The target is a CBM6 domain-containing protein from Actinomycetes.

Target sequence: MYRRHTPPTTPPGGGRDAYAAIQAESYDEQAGTAKETTTDTGGGQDLTTIGNGDWALYRGVDFGTAGPATQFRGRVAGGAAGGVSGLVEVRLDSRTSAPVGSFAVASTGGWQSWKTVPANITGVTGKHDVYLTFTSGQPADYVNLNWFDFGH

Starting nanobody binder, numbered sequentially along the chain: QVQLVETGGGLVQTGGSLRLSCKASGREFKTYYMGWFRQAPGKERDFVAKINFHGETTTYADSVKGRFTISRDNASNMVYLLMNNLKPEDTAVYYCAAIDRYDVTGVTPEDVAYWGQGTQVTVSS

The two are predicted to dock like this:
């Protein structure tokens, strides 16, 4: 059976195109997340159990040299109780570098109620390791992540 | 690493109720389905109930369906089993379990990554 646009679960050594959807479950390293089947369009898996202090690493994301990426989109869902929210932050090359951009996530109506959320980022070129880091002021999990990409 | 400690067991009459609690230690608790198994004297550990990451979906063994309720509170690292309308055949040591093969229809002891030490439930006639 052909799995249409789901990449291999663990791409060896990076080599990801920044301008195509990067599957959240295809990380090279992570902390605090779990994989589950998603009901989002396209099928496959999403990352769940994401809360404050969690992260995932995607090596070798190629932003190209023709012009900087200035946009980031995350495909997210959240089913946490009212008042629970957090950030999805994009960092390059280190978990502790300053984020190049972020967006906020609050409940989307359910842990499988998917929405695509955009954010501006500081222009990025070249090949980078991408860390998605997750920050919340509450102890609860607040987001599931299916995929993300970048744009101009 | 997850450590699990059960409390709330005891002696109860047929038709009575008990609530078991399981305190988990470790940040990774939230990344497991959680469950309860039980072991009657001279028998193997049998599946009782499981609950997914956020508590949206629960699964029960047929013998306890409608009488037992599993729940979890990830903020306090707790798992609960509310047992109503208890019967003598419910007498067993009850184990809290962290399950790492949650996508199977039937859950067996081989699907469990971490076990608690168990708490005795005795249902008298």

All structures and binding outcomes here are computed predictions, with no measurements behind them.

## Positions 31 and 100

Q: What happens when the starting binder changes T to H at position 31 in CDR1 and D to T at position 100 in CDR3?

A: The mutant is predicted to bind better and becomes the parent sequence. Binder T31 only grazes the target, whereas H31 rests against target G32 and hydrogen-bonds to its backbone. Position 100 has no lasting contact before or after. The pose shifts, bringing binder F53 against target E36 and binder E56 near that same negative charge. Binder K30 loses its hydrogen bond to the backbone of target T49 and its salt bridge to target D54. Histidine's longer reach plausibly helps, but the two mutations are not tested separately.

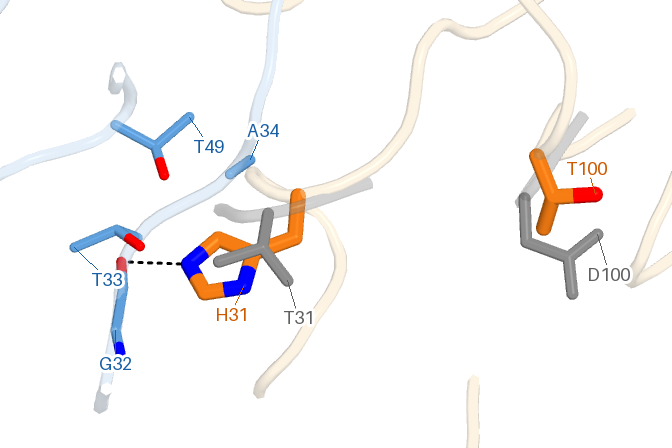
T to H at position 31 and D to T at position 100, with old side chains gray, new ones orange, and target G32, T33, A34 and T49 blue. These views use one predicted model apiece and draw its polar contacts as dashes; the text counts only contacts that most of the models share.

## Position 33

Q: How does the binder respond to Y to G at position 33 in CDR1?

A: It is predicted to bind worse. In the parent sequence, Y33 lies against target E36. The mutant cannot be placed reliably, but glycine has no side chain, so losing the ring's packing surface is a likely cause.

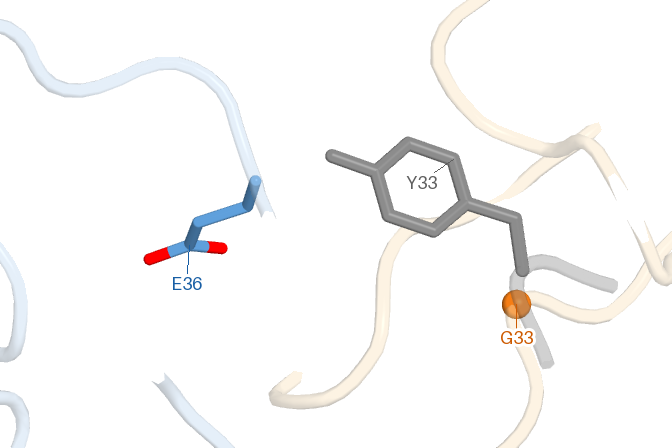
Y to G at position 33, with target E36.

## Positions 53, 102 and 103

Q: What about F to M at position 53 in CDR2, with Y to H at position 102 and D to K at position 103 in CDR3?

A: Together they are predicted to diminish binding sharply. Binder F53 normally nestles among target A34, E36, T48 and T49, while binder Y102 and D103 hydrogen-bond to the target's K35 backbone and T37, respectively. Flexible methionine may replace a flat ring poorly, and lysine reverses a charge. Without a dependable pose or single mutants, the blame cannot be divided.

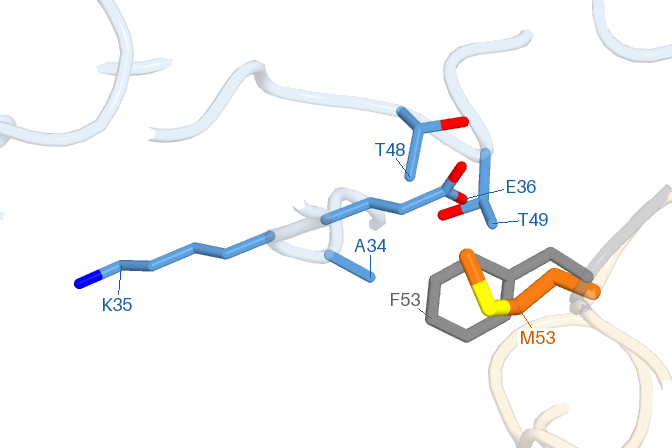
F to M at position 53, laid onto the parent's pose, with target A34, K35, E36, T48 and T49.

## Position 54

Q: What does H to Y at position 54 in CDR2 do?

A: This mutant is predicted to bind far worse. Binder H54 sits against target W111 and D141 and hydrogen-bonds to the latter. Tyrosine is also aromatic, but it is larger and holds its polar group farther out, so it may be unable to do both jobs. No trustworthy pose emerges to confirm this.

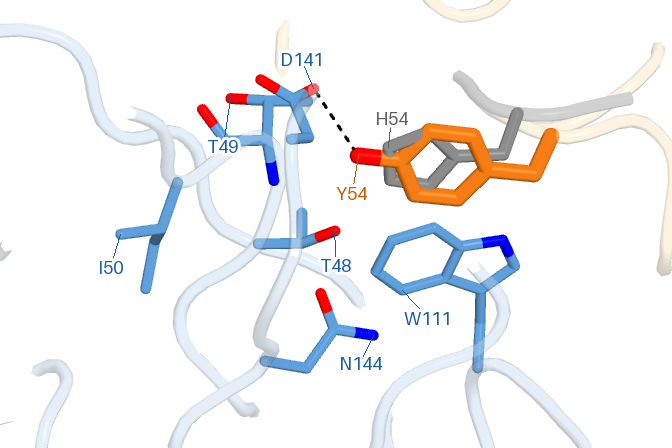
H to Y at position 54, with target residues including W111, D141 and N144.

## Positions 31, 102 and 103

Q: What follows from H to N at position 31, Y to R at position 102 and D to E at position 103?

A: Predicted binding is much worse. In the parent sequence, these residues hydrogen-bond to the backbone of target G32, K35 and T37, respectively. All three replacements can form hydrogen bonds, but their different lengths and shapes may not suit such fixed partners. The mutant's placement is uncertain, and no single mutation can be held responsible.

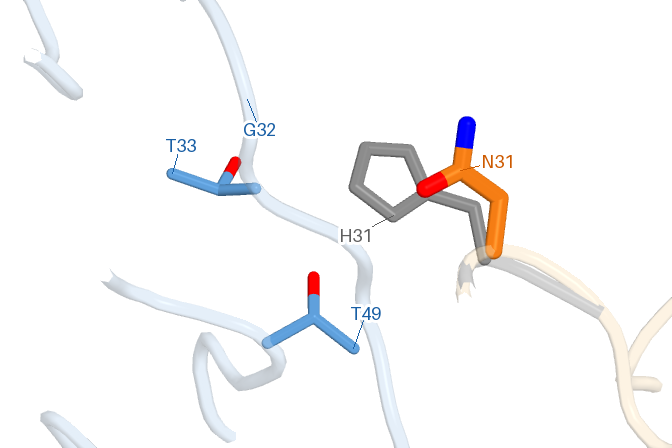
H to N at position 31, overlaid on the parent's pose, with target G32, T33 and T49.

## Positions 31, 101 and 105

Q: How does H to T at position 31 fare alongside two CDR3 mutations, R to D at position 101 and T to D at position 105?

A: The combination is predicted to diminish binding. It removes the histidine that bonds to target G32, while binder R101 and T105 have no stable contacts to lose. CDR3 also becomes more negative, which could matter near acidic target residues. With no reliable pose, either explanation remains possible.

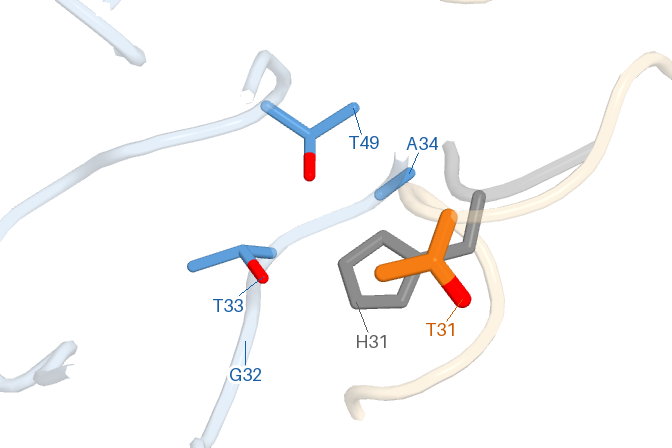
H to T at position 31, with target G32, T33, A34 and T49.

## Positions 31, 53 and 54

Q: What is the effect of H to I at position 31, F to W at position 53 and H to Y at position 54?

A: The mutant is predicted to bind far worse, and its pose is unresolved. Isoleucine's side chain cannot hydrogen-bond to target G32, and tryptophan may crowd the patch around target T48 and T49. However, tyrosine at binder position 54 causes a large predicted loss by itself, so this says little about the other two.

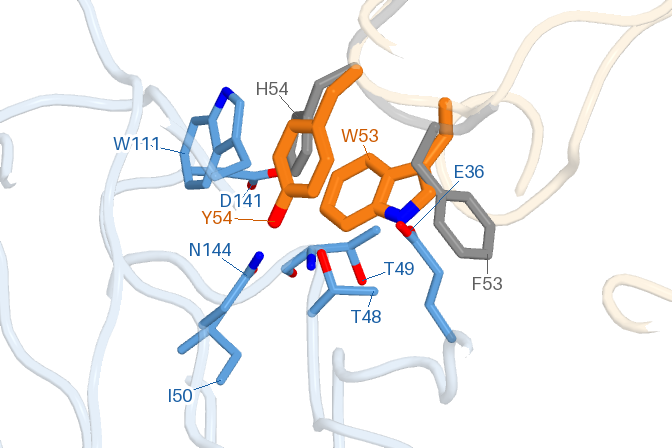
F to W at position 53 and H to Y at position 54, laid onto the parent's pose, with target residues including E36, T48, T49, W111 and D141.

## Position 102

Q: What happens with Y to T at position 102 in CDR3?

A: The mutation is predicted to boost binding and joins the parent sequence. Binder Y102 hydrogen-bonds to the backbone of target K35, whereas T102 only brushes target K35 and T37. Yet the pose shifts, and binder K30 regains its bond to the backbone of target T49. The local contacts do not explain the gain; perhaps the smaller side chain lets the whole binder settle more comfortably.

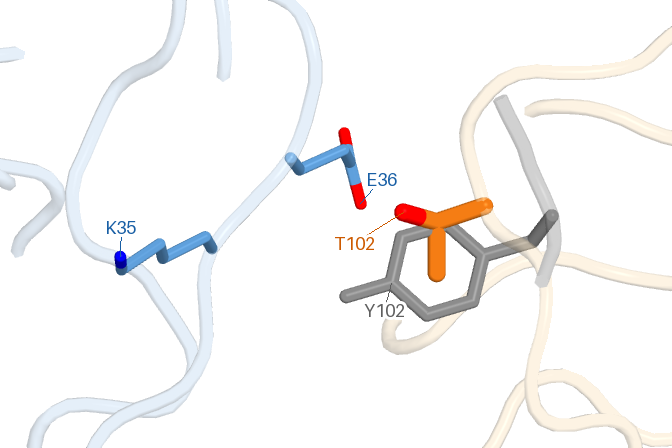
Y to T at position 102, with target K35 and E36.

## Position 30

Q: How does K to S at position 30 in CDR1 compare with this parent sequence?

A: It is predicted to diminish binding greatly. Binder K30 forms a salt bridge with target D141 as well as its bond to target T49. The mutant has no dependable pose, but short, neutral serine cannot supply the charge and probably lacks the reach.

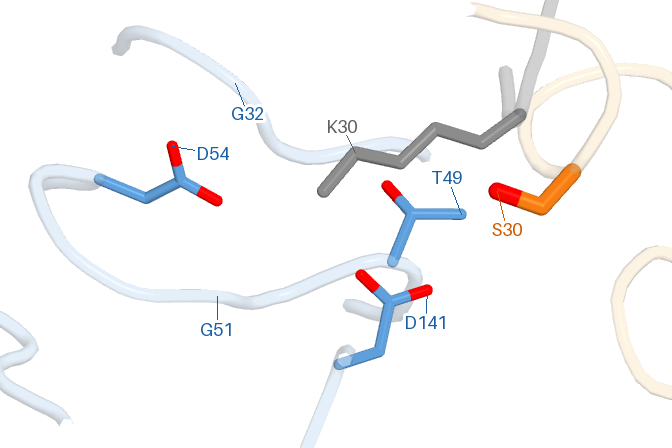
K to S at position 30, with target residues including T49, D54 and D141.

## Position 106

Q: What does G to D at position 106 in CDR3 do?

A: The mutant is predicted to bind about equally well, and the parent sequence stays as it is. Neither residue holds a steady contact with the target, which probably explains why the added charge is tolerated.

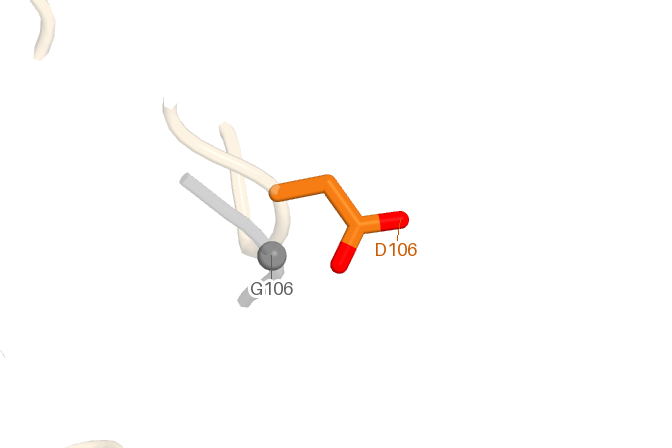
G to D at position 106, with no target residue close enough to be drawn.

## Positions 27, 56 and 106

Q: What if G to D at position 106 comes with R to L at position 27 in CDR1 and E to D at position 56 in CDR2?

A: This mutant is predicted to bind better, and all three mutations enter the parent sequence. Positions 27 and 106 have no persistent contacts before or after. Binder D56 still leans on target W111, but the shorter acid no longer sits close to target E36. Binder N52 gains a hydrogen bond to that glutamate, and binder T102 now rests against it while bonding through its own backbone to target T37. Binder K30 loses its bond to target T49. Reduced charge repulsion is a plausible explanation, though the mutation at position 56 is not tested alone.

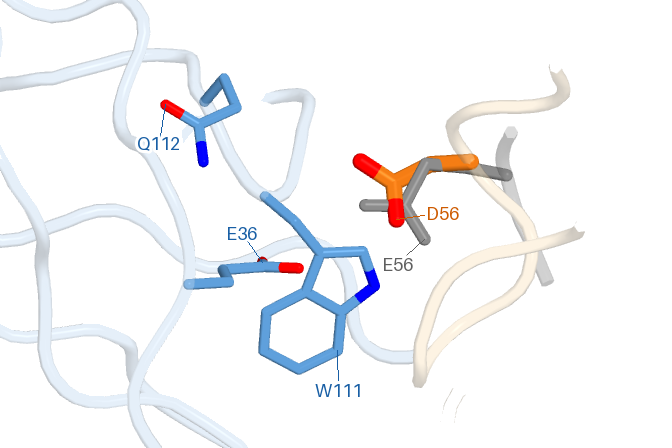
E to D at position 56, with target E36, W111 and Q112.

## Positions 33, 52 and 103

Q: How do Y to V at position 33, N to G at position 52 and D to S at position 103, one in each CDR, act together?

A: They are predicted to diminish binding severely. Binder Y33 and N52 both hydrogen-bond to target E36 in the parent sequence, while D103 now only skims target T37 and Q45. Neither valine nor glycine has a side-chain donor for the glutamate. That may explain the loss, but the mutations are combined and the pose is uncertain.

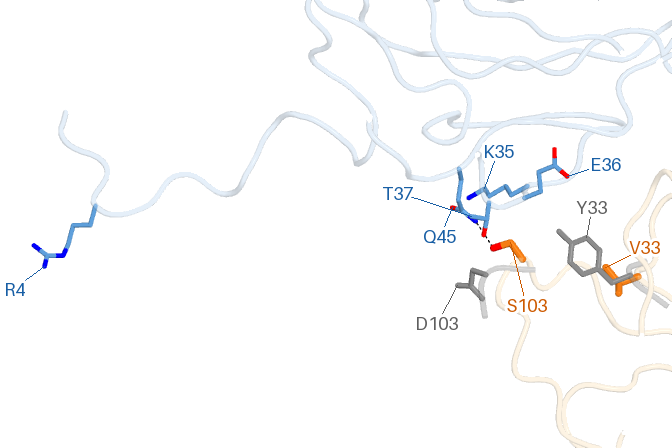
D to S at position 103 and Y to V at position 33, with target residues including E36, T37 and Q45.

## Position 30 again

Q: What comes of K to Y at position 30?

A: The mutant is predicted to bind worse. The salt bridge from binder K30 to target D141 disappears, and Y30 makes only glancing contact with target T49. Since both small serine and large tyrosine fall short, positive charge seems to matter here more than bulk.

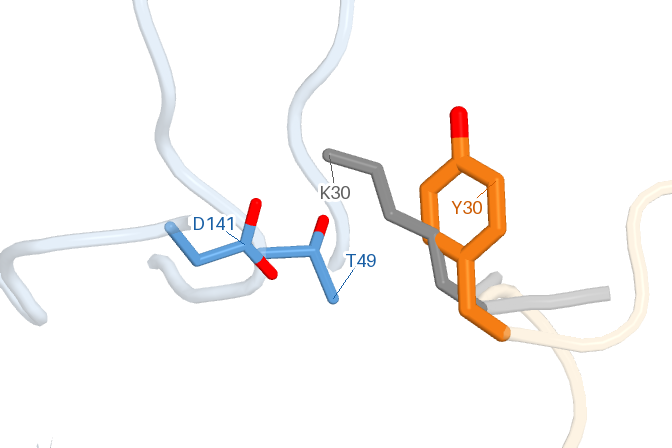
K to Y at position 30, with target T49 and D141.

## Position 56

Q: What is the result of D to G at position 56?

A: This mutation is predicted to diminish binding. Binder D56 lies against target W111, whereas G56 keeps no regular contact with the target. Even a short polar side chain apparently offers useful surface to the broad tryptophan ring.

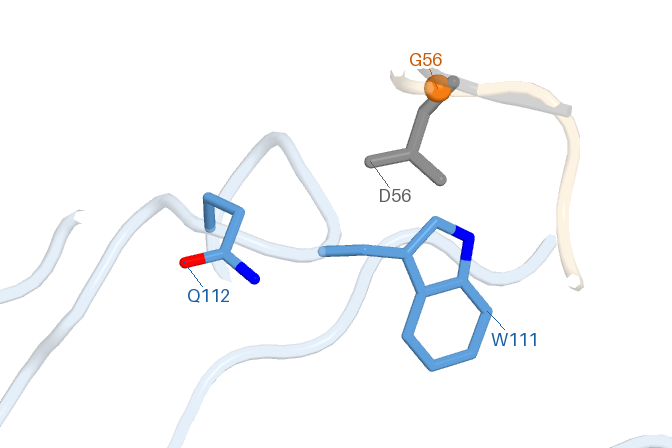
D to G at position 56, with target W111 and Q112.

## Positions 33, 53 and 102

Q: What about Y to G at position 33, F to L at position 53 and T to S at position 102?

A: The mutant is predicted to bind much worse and cannot be positioned with confidence. All three parent residues press against target E36, and binder T102 also bonds to target K35 and T37. Serine retains a hydroxyl, but every replacement is smaller, so packing around the glutamate probably thins. Glycine at position 33 is unfavorable alone in an earlier parent sequence; the others' shares are unknown.

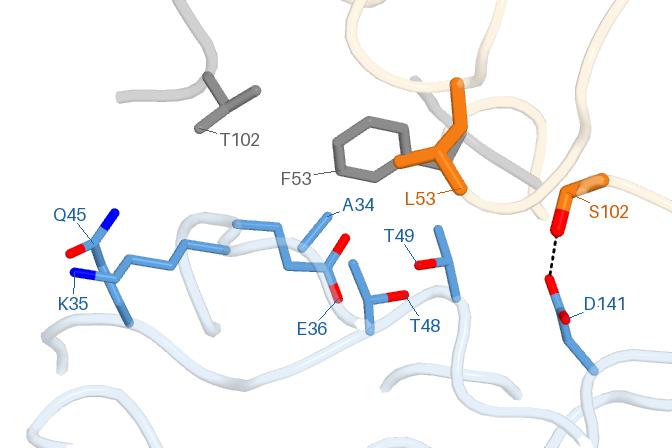
F to L at position 53 and T to S at position 102, with target residues including A34, K35, E36, T48 and T49.

## Position 33 again

Q: How does Y to W at position 33 fare?

A: It is predicted to bind far worse. Binder Y33 both touches and hydrogen-bonds to target E36, but W33 makes no sustained contact, and binder N52 also loses its bond to that glutamate. Taken with the glycine mutant, this suggests that the site suits tyrosine's particular size and hydroxyl.

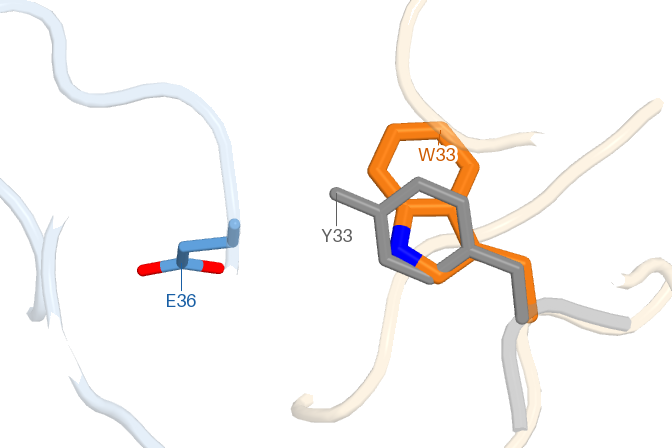
Y to W at position 33, with target E36.

## The final design

The best design carries R to L at position 27, T to H at position 31, E to D at position 56, D to T at position 100, Y to T at position 102 and G to D at position 106. It is predicted to bind far better than the starting nanobody, with moderate confidence in the modelled interface.

Final sequence: QVQLVETGGGLVQTGGSLRLSCKASGLEFKHYYMGWFRQAPGKERDFVAKINFHGDTTTYADSVKGRFTISRDNASNMVYLLMNNLKPEDTAVYYCAAITRTDVTDVTPEDVAYWGQGTQVTVSS

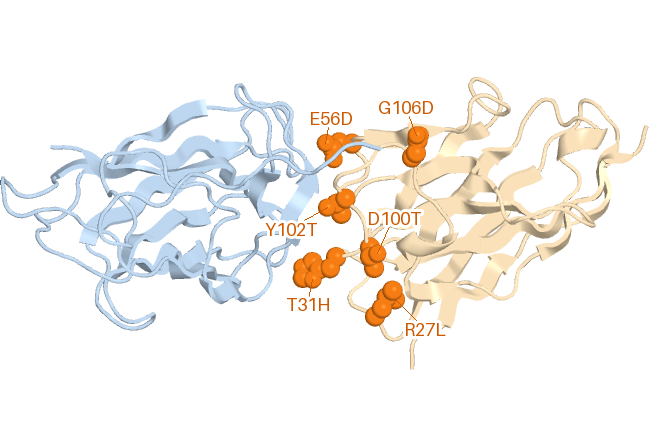
The final complex, with the target pale blue, the binder pale orange and side chains that differ from the start as orange spheres.

## What this target wants

The predictions favor a binder that surrounds target E36 with hydrogen-bond donors and close packing. Binder Y33 and N52 supply the donors, while F53 covers the glutamate and target A34, T48 and T49. A compact threonine at binder position 102 adds packing and bonds to target K35 and T37.

Around target D141, the predictions favor a positive lysine at binder position 30 and a hydrogen-bonding histidine at position 54. That histidine and a short aspartate at position 56 both lie against target W111. Binder H31 bonds to target G32 and T49, although its benefit is seen only alongside another mutation.

The predictions argue against larger rings at binder positions 33 and 54, glycine at 33 or 56, and losing the charge at 30. More tentatively, they disfavor replacing binder F53 or N52, or letting an acidic side chain reach toward target E36.